Engineer: The target is a PF14277 domain protein from Oscillospiraceae: MEYDSFSEGIELGGLRTKNEIKILIGYLLSRLDTPLTREQLDEVICGEELANYFEMSQALSELADNGNVIIKENELIITDKGKKNSETLEHDIPFTVREKAFNAAVRLQTRLRRERENKIQIDRVEKGCNVTLSVVDADDEIMSVKLFVADYDQALAVKERFLEDPVRVYSNIVALLLA

The starting minibinder is: SARRLRVRVSASVYRPRSLGGGRWLRADLEIIDEDSPDDDPLLSLTAFIRVPEDADDADVERRGRRFLRRLARRLAA

This is the structural model for those sequences.
């Protein structure tokens, strides 16, 4: 067979698109160190425009029905069968698609970990907002900041800047103090 | 026009039970708007910084306070 399974020569995406989505889901669940939730899978696959919600949902349901994935408490757990099937089939997905999906998943999990470990809270107060942020290392809070800003747009800008690299903010303060 | 600001700084070396042990500098900065009825700070910062083993406690504390005052002046400008 000159073409690789389901990627060549067929414009209509129905069954072929679903098979590629199943392989991609298996790839992600096999390669990531932390299980995805269903919502996280939705954000990665649909947010990167790799599939629509119905196609992704159907593909996931079939993986569960076939014993490749277990859905437990909203977490998606790949089985030994699913892992072996994914390893066999992952090259049927173009490398650029696999890398796009994997990088998106890593970015999402890193952001969610940062939000969980490095707390940020925005509180509306008289005449503005208070932004409270914390940097945590191994369950220890190593820095906390409370900053008044004039409006909510400024509060969001502070939050976004901090979440890009919370440890960098701490490290810059350390470097300035020890210089 | 310009806000009336009060700056409070402290810097103390100690040995916390957390943070994996060793000597740590606790640095605290508050910038308070004197015109605020509640003394609610415009900025408060607490940071924990590991002290090098060969560093003198008093020197690190003095440098810490100097840095915090410098930071406060930049933020109040």
């Amino acid at each position: 067979m000159e073409y690789d399974s389901f990627s060549e020569g067929i414009e209509l995406g129905g069954l072929r698109t679903k098979n590629e989505i199943k392989i991609l889901i298996g790839y992600l669940l096999s390669r990531l160190d932390t299980p995805l939730t269903r919502e996280q899978l939705d954000e990665v696959i649909c947010g990167e425009e790799l599939a629509n919600y119905f196609e992704m949902s159907q593909a996931l349901s079939e993986l569960a029905d076939n014993g490749n994935v277990i859905i437990k408490e909203n977490e998606l757990i790949i089985t030994d069968k699913g892992k072996k099937n994914s390893e066999t089939l992952e090259h049927d997905i173009p490398f650029t698609v696999r890398e796009k999906a994997f990088n998106a998943a890593v970015r999402l999990q890193t952001r969610l970990r940062r939000e969980r470990e490095n707390k940020i809270q925005i509180d509306r107060v008289e005449k503005g907002c208070n932004v409270t942020l914390s940097v945590v290392d191994a369950d220890d809070e190593i820095m906390s900041v409370k900053l008044f800003v004039a409006d909510y747009d400024q509060a969001l800008a502070v939050k976004e800047r901090f979440l890009e690299d919370p440890v960098r903010v701490y490290s810059n303060i350390v470097a300035l103090l020890l210089a | 026009s310009a806000r009336r600001l009060r700056v409070r700084v402290s810097a103390s070396v100690y040995r916390p039970r957390s943070l994996g042990g060793g000597r740590w500098l606790r640095a605290d900065l508050e910038i308070i708007d004197e015109d605020s009825p509640d003394d609610d700070p415009l900025l408060s910062l607490t940071a924990f910084i590991r002290v090098p083993e060969d560093a003198d406690d008093a020197d690190v504390e003095r440098r810490g306070r100097r840095f915090l005052r410098r930071l406060a002046r930049r933020l109040a400008a």

Analyst: All structures and binding outcomes here are computed predictions, not measurements.

Engineer: In the binder's third strand, L45 rests against target V145, and I49 against target V174 and L177. Does L45->K with I49->E weaken or strengthen binding?

Analyst: It weakens predicted binding severely, and no reliable bound arrangement emerges. Burying charges against hydrophobic side chains is probably too costly, though this pair can't apportion the blame. The starting design remains the incumbent.

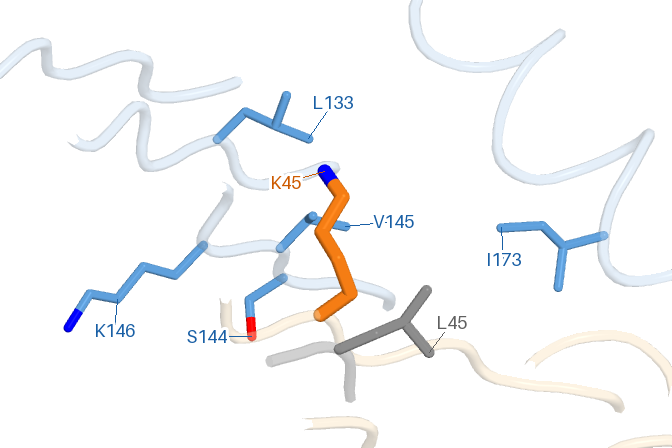
L45->K laid onto the earlier design's pose, with the old side chain gray, the new one orange, and target L133, S144, V145, K146 and I173 blue. Each close-up shows one of several predicted models, with close polar atoms joined by dashes; some don't hold up in repeat predictions, and the text doesn't count them.

Engineer: Binder S44 pairs backbones with target K146. Binder F48 pairs with and leans on target I142, and its backbone hydrogen-bonds to target Y170. Do S44->A and F48->W make a better binder?

Analyst: Yes, they are predicted to, and both enter the incumbent. Each position keeps its contacts. Binder P41 gains a backbone hydrogen bond to target K146 and binder L45 meets target M143, while binder R63 loses its bond to target L178. Tryptophan may cover target I142 more fully, but neither mutation can be credited alone.

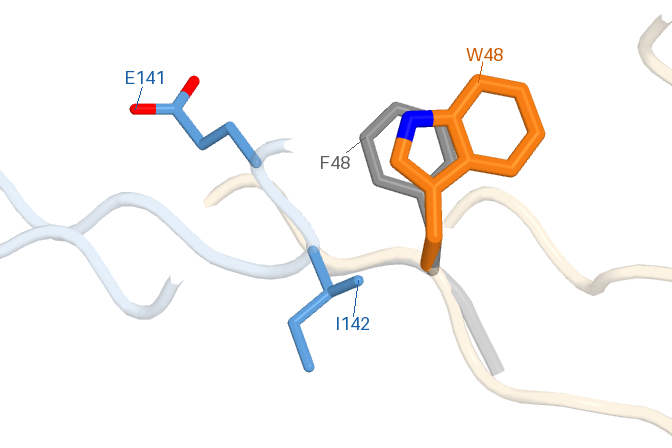
F48->W beside target E141 and I142.

Engineer: Binder L45 now sits against target M143. Does L45->I make this a weaker binder?

Analyst: No, predicted binding is about unchanged, so leucine stays. Isoleucine touches target V145 instead, and binder P41 loses its bond to target K146. One aliphatic side chain seems able to stand in for another here.

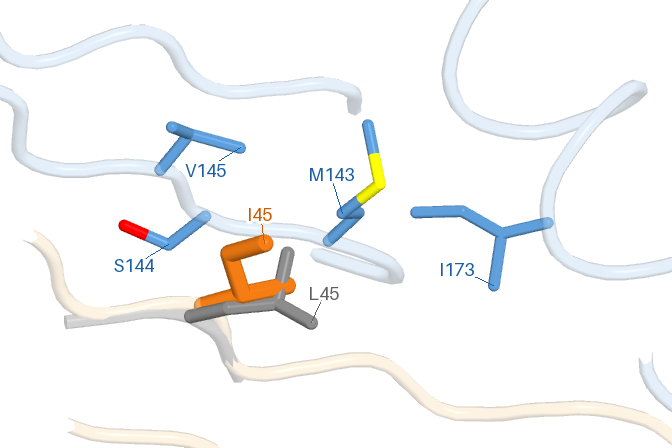
L45->I with target M143, S144, V145 and I173.

Engineer: F67, in the binder's helix, lies against I173, L176 and L177 in a target helix. Gain, loss or no change from F67->V?

Analyst: No real change is predicted, and the incumbent stands. Valine still reaches target L176 and L177 but not I173, while binder L68 gains contact with target L177. The aromatic ring appears dispensable.

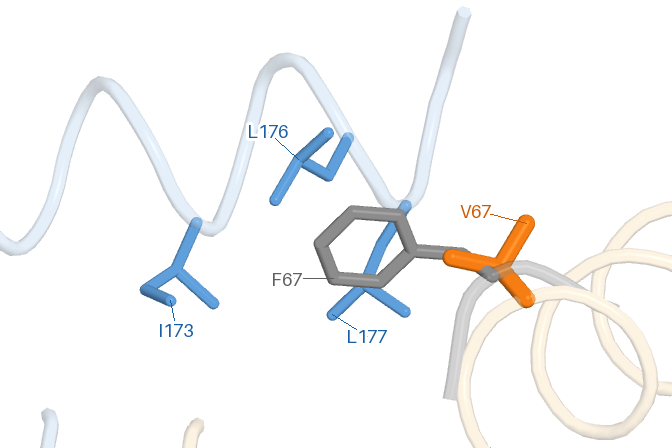
F67->V facing target I173, L176 and L177.

Engineer: Back on the strand, binder A47 touches target M143. If the incumbent acquires A47->I, which direction would binding move?

Analyst: Upward, according to the prediction, so the mutation is carried forward. Isoleucine keeps target M143 and also reaches Y170 and I173. It probably fills space between the target's strand and helix that alanine leaves empty, and its branched shape suits a strand.

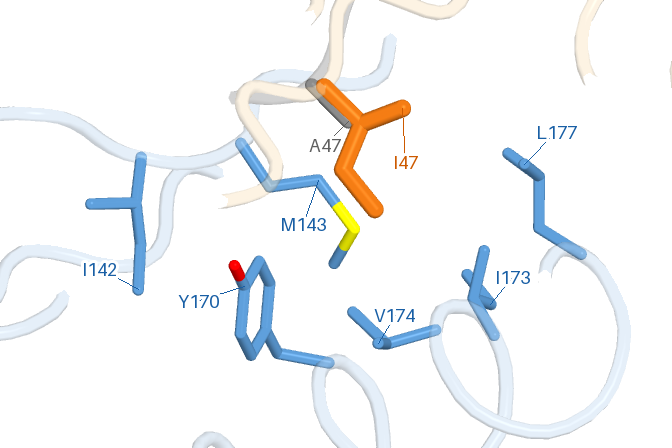
A47->I among target I142, M143, Y170, I173, V174 and L177.

Engineer: Binder L45 still contacts target M143. Is L45->R an upgrade?

Analyst: No, a steep predicted downgrade, with no dependable placement on the target. Despite its long aliphatic stem, arginine ends in a charge that this nonpolar surface probably can't accommodate. The incumbent keeps leucine.

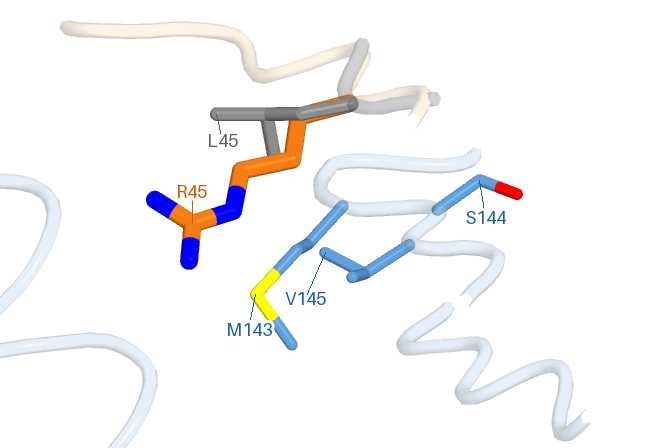
L45->R near target M143, S144 and V145.

Engineer: Binder L42 pairs backbones with target F148 and rests against it, while binder T46 pairs with target S144. Does L42->Y with T46->N weaken or strengthen binding?

Analyst: Neither; modelled binding is steady, and the pair isn't kept. Tyrosine preserves the contacts with target F148, and asparagine adds a hydrogen bond to target S144 alongside the backbone pairing. That bond may do little more than replace one with water.

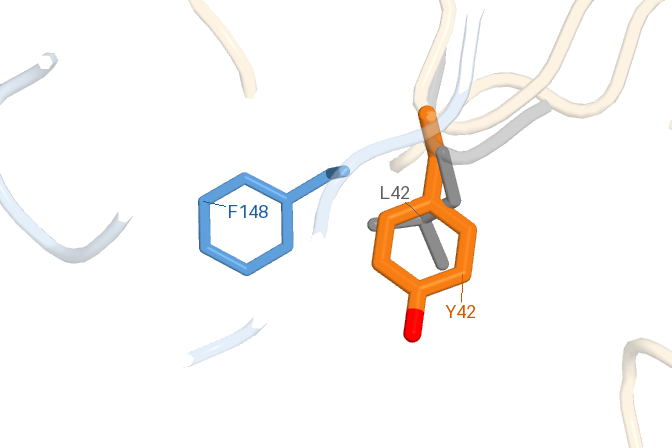
L42->Y beside target F148.

Engineer: Returning to binder L45 and its contact with target M143, does L45->M make a better binder?

Analyst: No, it's predicted to be much the same, so the incumbent holds. Methionine settles against target V145, as isoleucine does. Hydrophobic character seems to matter more here than exact shape.

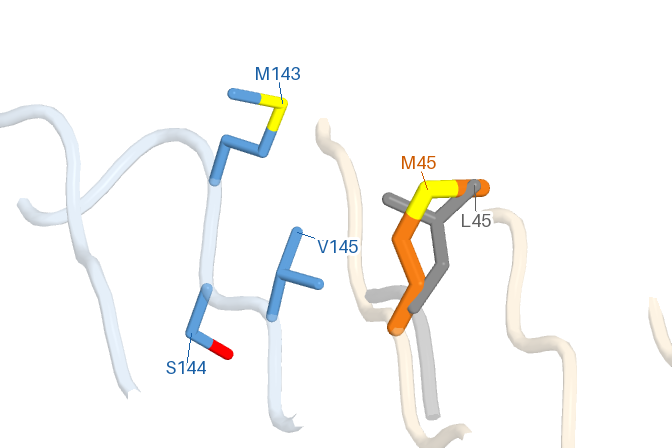
L45->M with target M143, S144 and V145.

Engineer: Does L42->P, where the binder's strand pairs with and touches target F148, make this a weaker binder?

Analyst: Yes, far weaker in the prediction, which offers no convincing complex. Proline lacks a backbone amide hydrogen and fits poorly in strands, so it probably disrupts the pairing that both leucine and tyrosine support. Leucine stays.

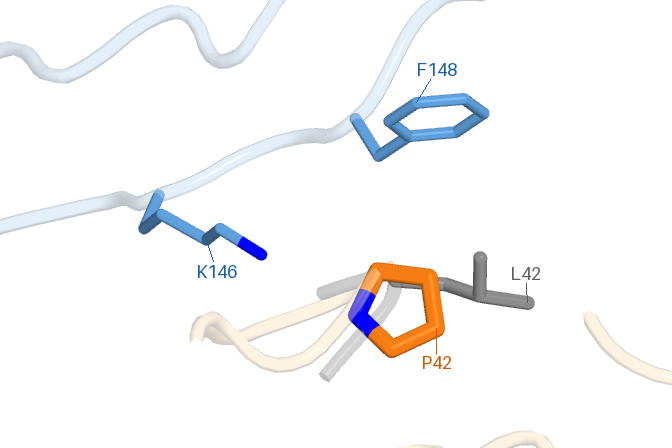
L42->P laid onto the earlier design's pose, with target K146 and F148.

Engineer: Gain, loss or no change from L45->K alone, replacing the binder leucine against target M143?

Analyst: A large predicted loss, leaving the incumbent in place. Again the binder has no reliable docked position, so lysine suffices for that without I49->E. Together with arginine, this suggests the site rejects a buried positive charge.

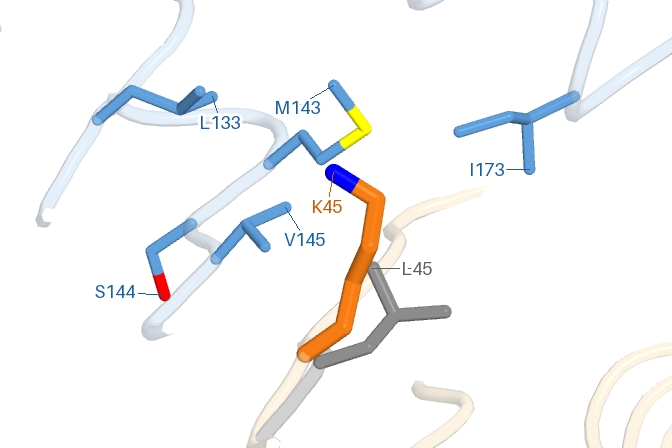
L45->K laid onto the earlier design's pose, with target L133, M143, S144, V145 and I173.

Engineer: L43, on the binder's strand, touches target L147. If the incumbent acquires L43->F, which way would binding move?

Analyst: Probably nowhere; the prediction stays flat and the mutation is left out. The ring spans target V145 and L147, while binder P41 loses its bond to target K146. There seems to be room for more bulk, but little reward.

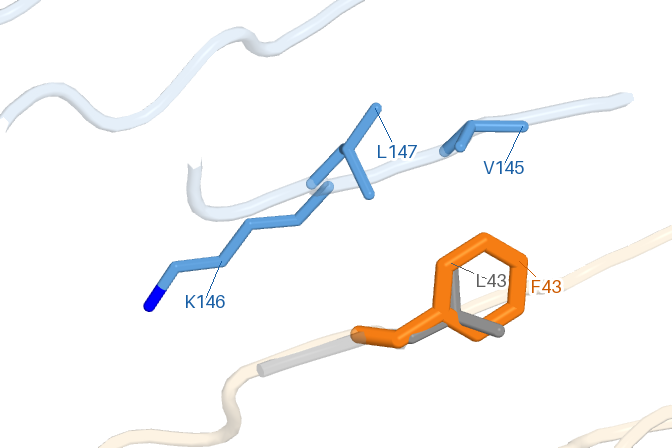
L43->F beside target V145, K146 and L147.

Engineer: In the current incumbent, binder F67 rests on target L176 and L177. Is F67->N an upgrade?

Analyst: Yes, a large predicted upgrade, and this variant becomes the incumbent. Asparagine still touches target L177 and hydrogen-bonds to the backbone of target L176, L177 and A179. Binder R66 also bonds to the backbone of target A179, and binder L68 meets target L177. The target helix ends here, leaving carbonyl oxygens without helical partners, and asparagine's amide probably caps them. Valine can't do that, which may explain why merely shrinking the side chain brings no gain.

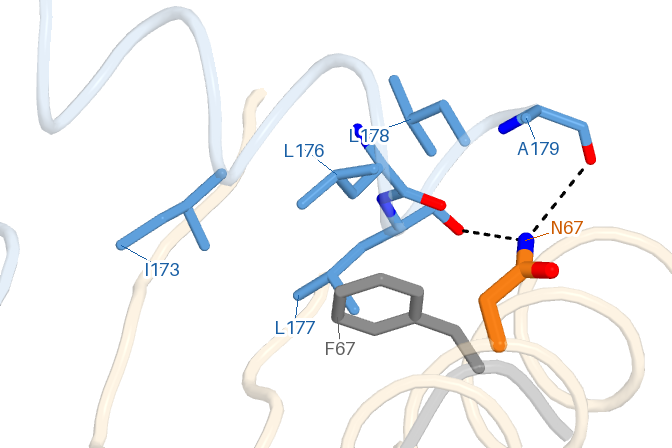
F67->N with target I173, L176, L177, L178 and A179.

Engineer: Binder I47 nestles among target M143, Y170 and I173. Does I47->F weaken or strengthen binding?

Analyst: It weakens predicted binding sharply, so isoleucine stays. Phenylalanine keeps target M143 and I173 but trades Y170 for L177, and binder L45 picks up target V145. Binder R63 loses the bond it makes to target L178 in the incumbent, and binder R66 and N67 lose theirs to target A179. The ring is probably too bulky for a space that alanine underfills, shifting the binder and disturbing the helix cap.

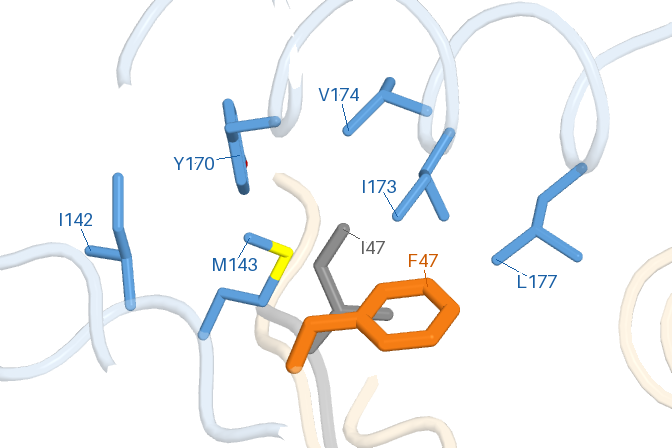
I47->F among target I142, M143, Y170, I173, V174 and L177.

Engineer: Binder L43 still touches target L147. With N67 now in the incumbent, does L43->F make a better binder?

Analyst: No, predicted binding is essentially no different, and leucine is retained. The ring again adds target V145 to L147, this time with no contact lost elsewhere. Leucine apparently covers this patch well enough.

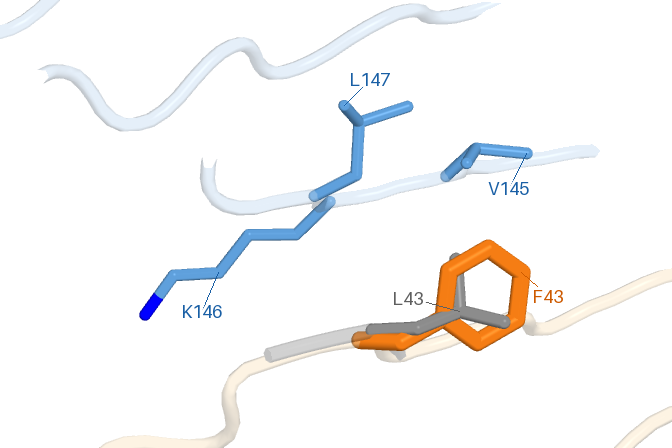
L43->F with target V145, K146 and L147.

Engineer: Binder V60, in the helix, has no consistent target contact, while binder L43 lies against target L147. Does L43->F with V60->I make this a weaker binder?

Analyst: No, computed binding is about unchanged, and neither mutation is adopted. Phenylalanine touches target V145 and L147, and isoleucine reaches target L178. The contacts don't explain why the added coverage brings no gain.

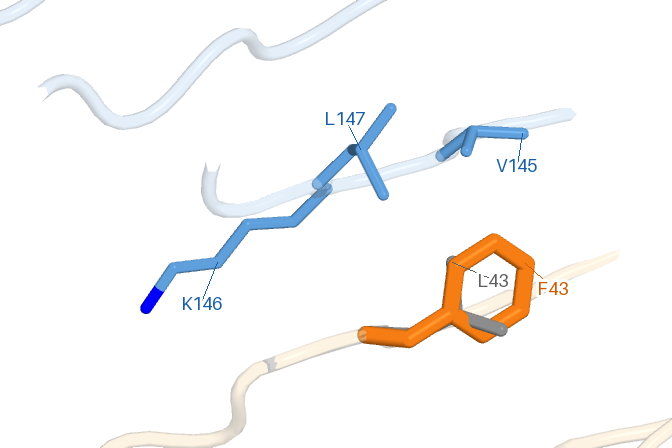
L43->F in the paired variant, with target V145, K146 and L147.

Engineer: Which design is best overall?

Analyst: The one carrying S44->A, A47->I, F48->W and F67->N. It is predicted to bind far better than the start, with a confidently modelled interface. Its sequence is: SARRLRVRVSASVYRPRSLGGGRWLRADLEIIDEDSPDDDPLLALTIWIRVPEDADDADVERRGRRNLRRLARRLAA

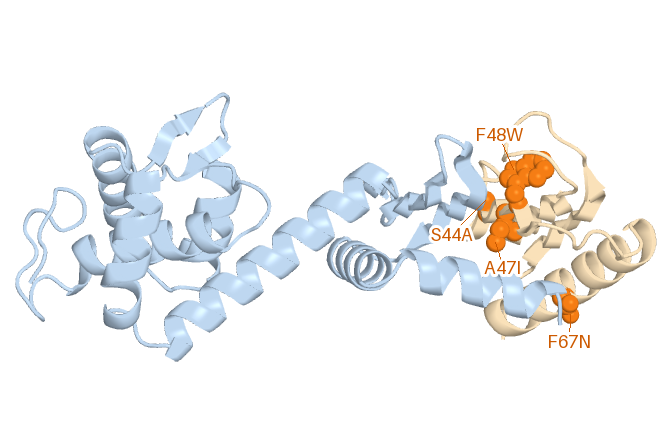
The whole final complex, with the target pale blue, the binder pale orange, and side chains that differ from the start as orange spheres.

Engineer: What does this target want from a binder?

Analyst: The predictions favor a strand that extends the target's sheet, with binder positions 42, 44, 46 and 48 pairing with the backbone of target F148, K146, S144 and I142. Those binder positions accept some side-chain variation, with A44 and W48 favored as a pair.

On the strand's other face, they favor hydrophobic side chains. Binder 43 takes leucine or phenylalanine, and 45 takes leucine, isoleucine or methionine. Binder 47 is more selective, with isoleucine the best of those tried against target M143, Y170 and I173, while binder I49 covers target V174, L177 and L178. Where the target helix ends, they favor hydrogen-bond donors, with binder N67 engaging the target backbone alongside binder R63 and R66.

The predictions argue against proline at binder 42, positive charge at 45 and a bulky ring at 47, and they offer little reward for extra hydrophobic bulk at 43 or 60.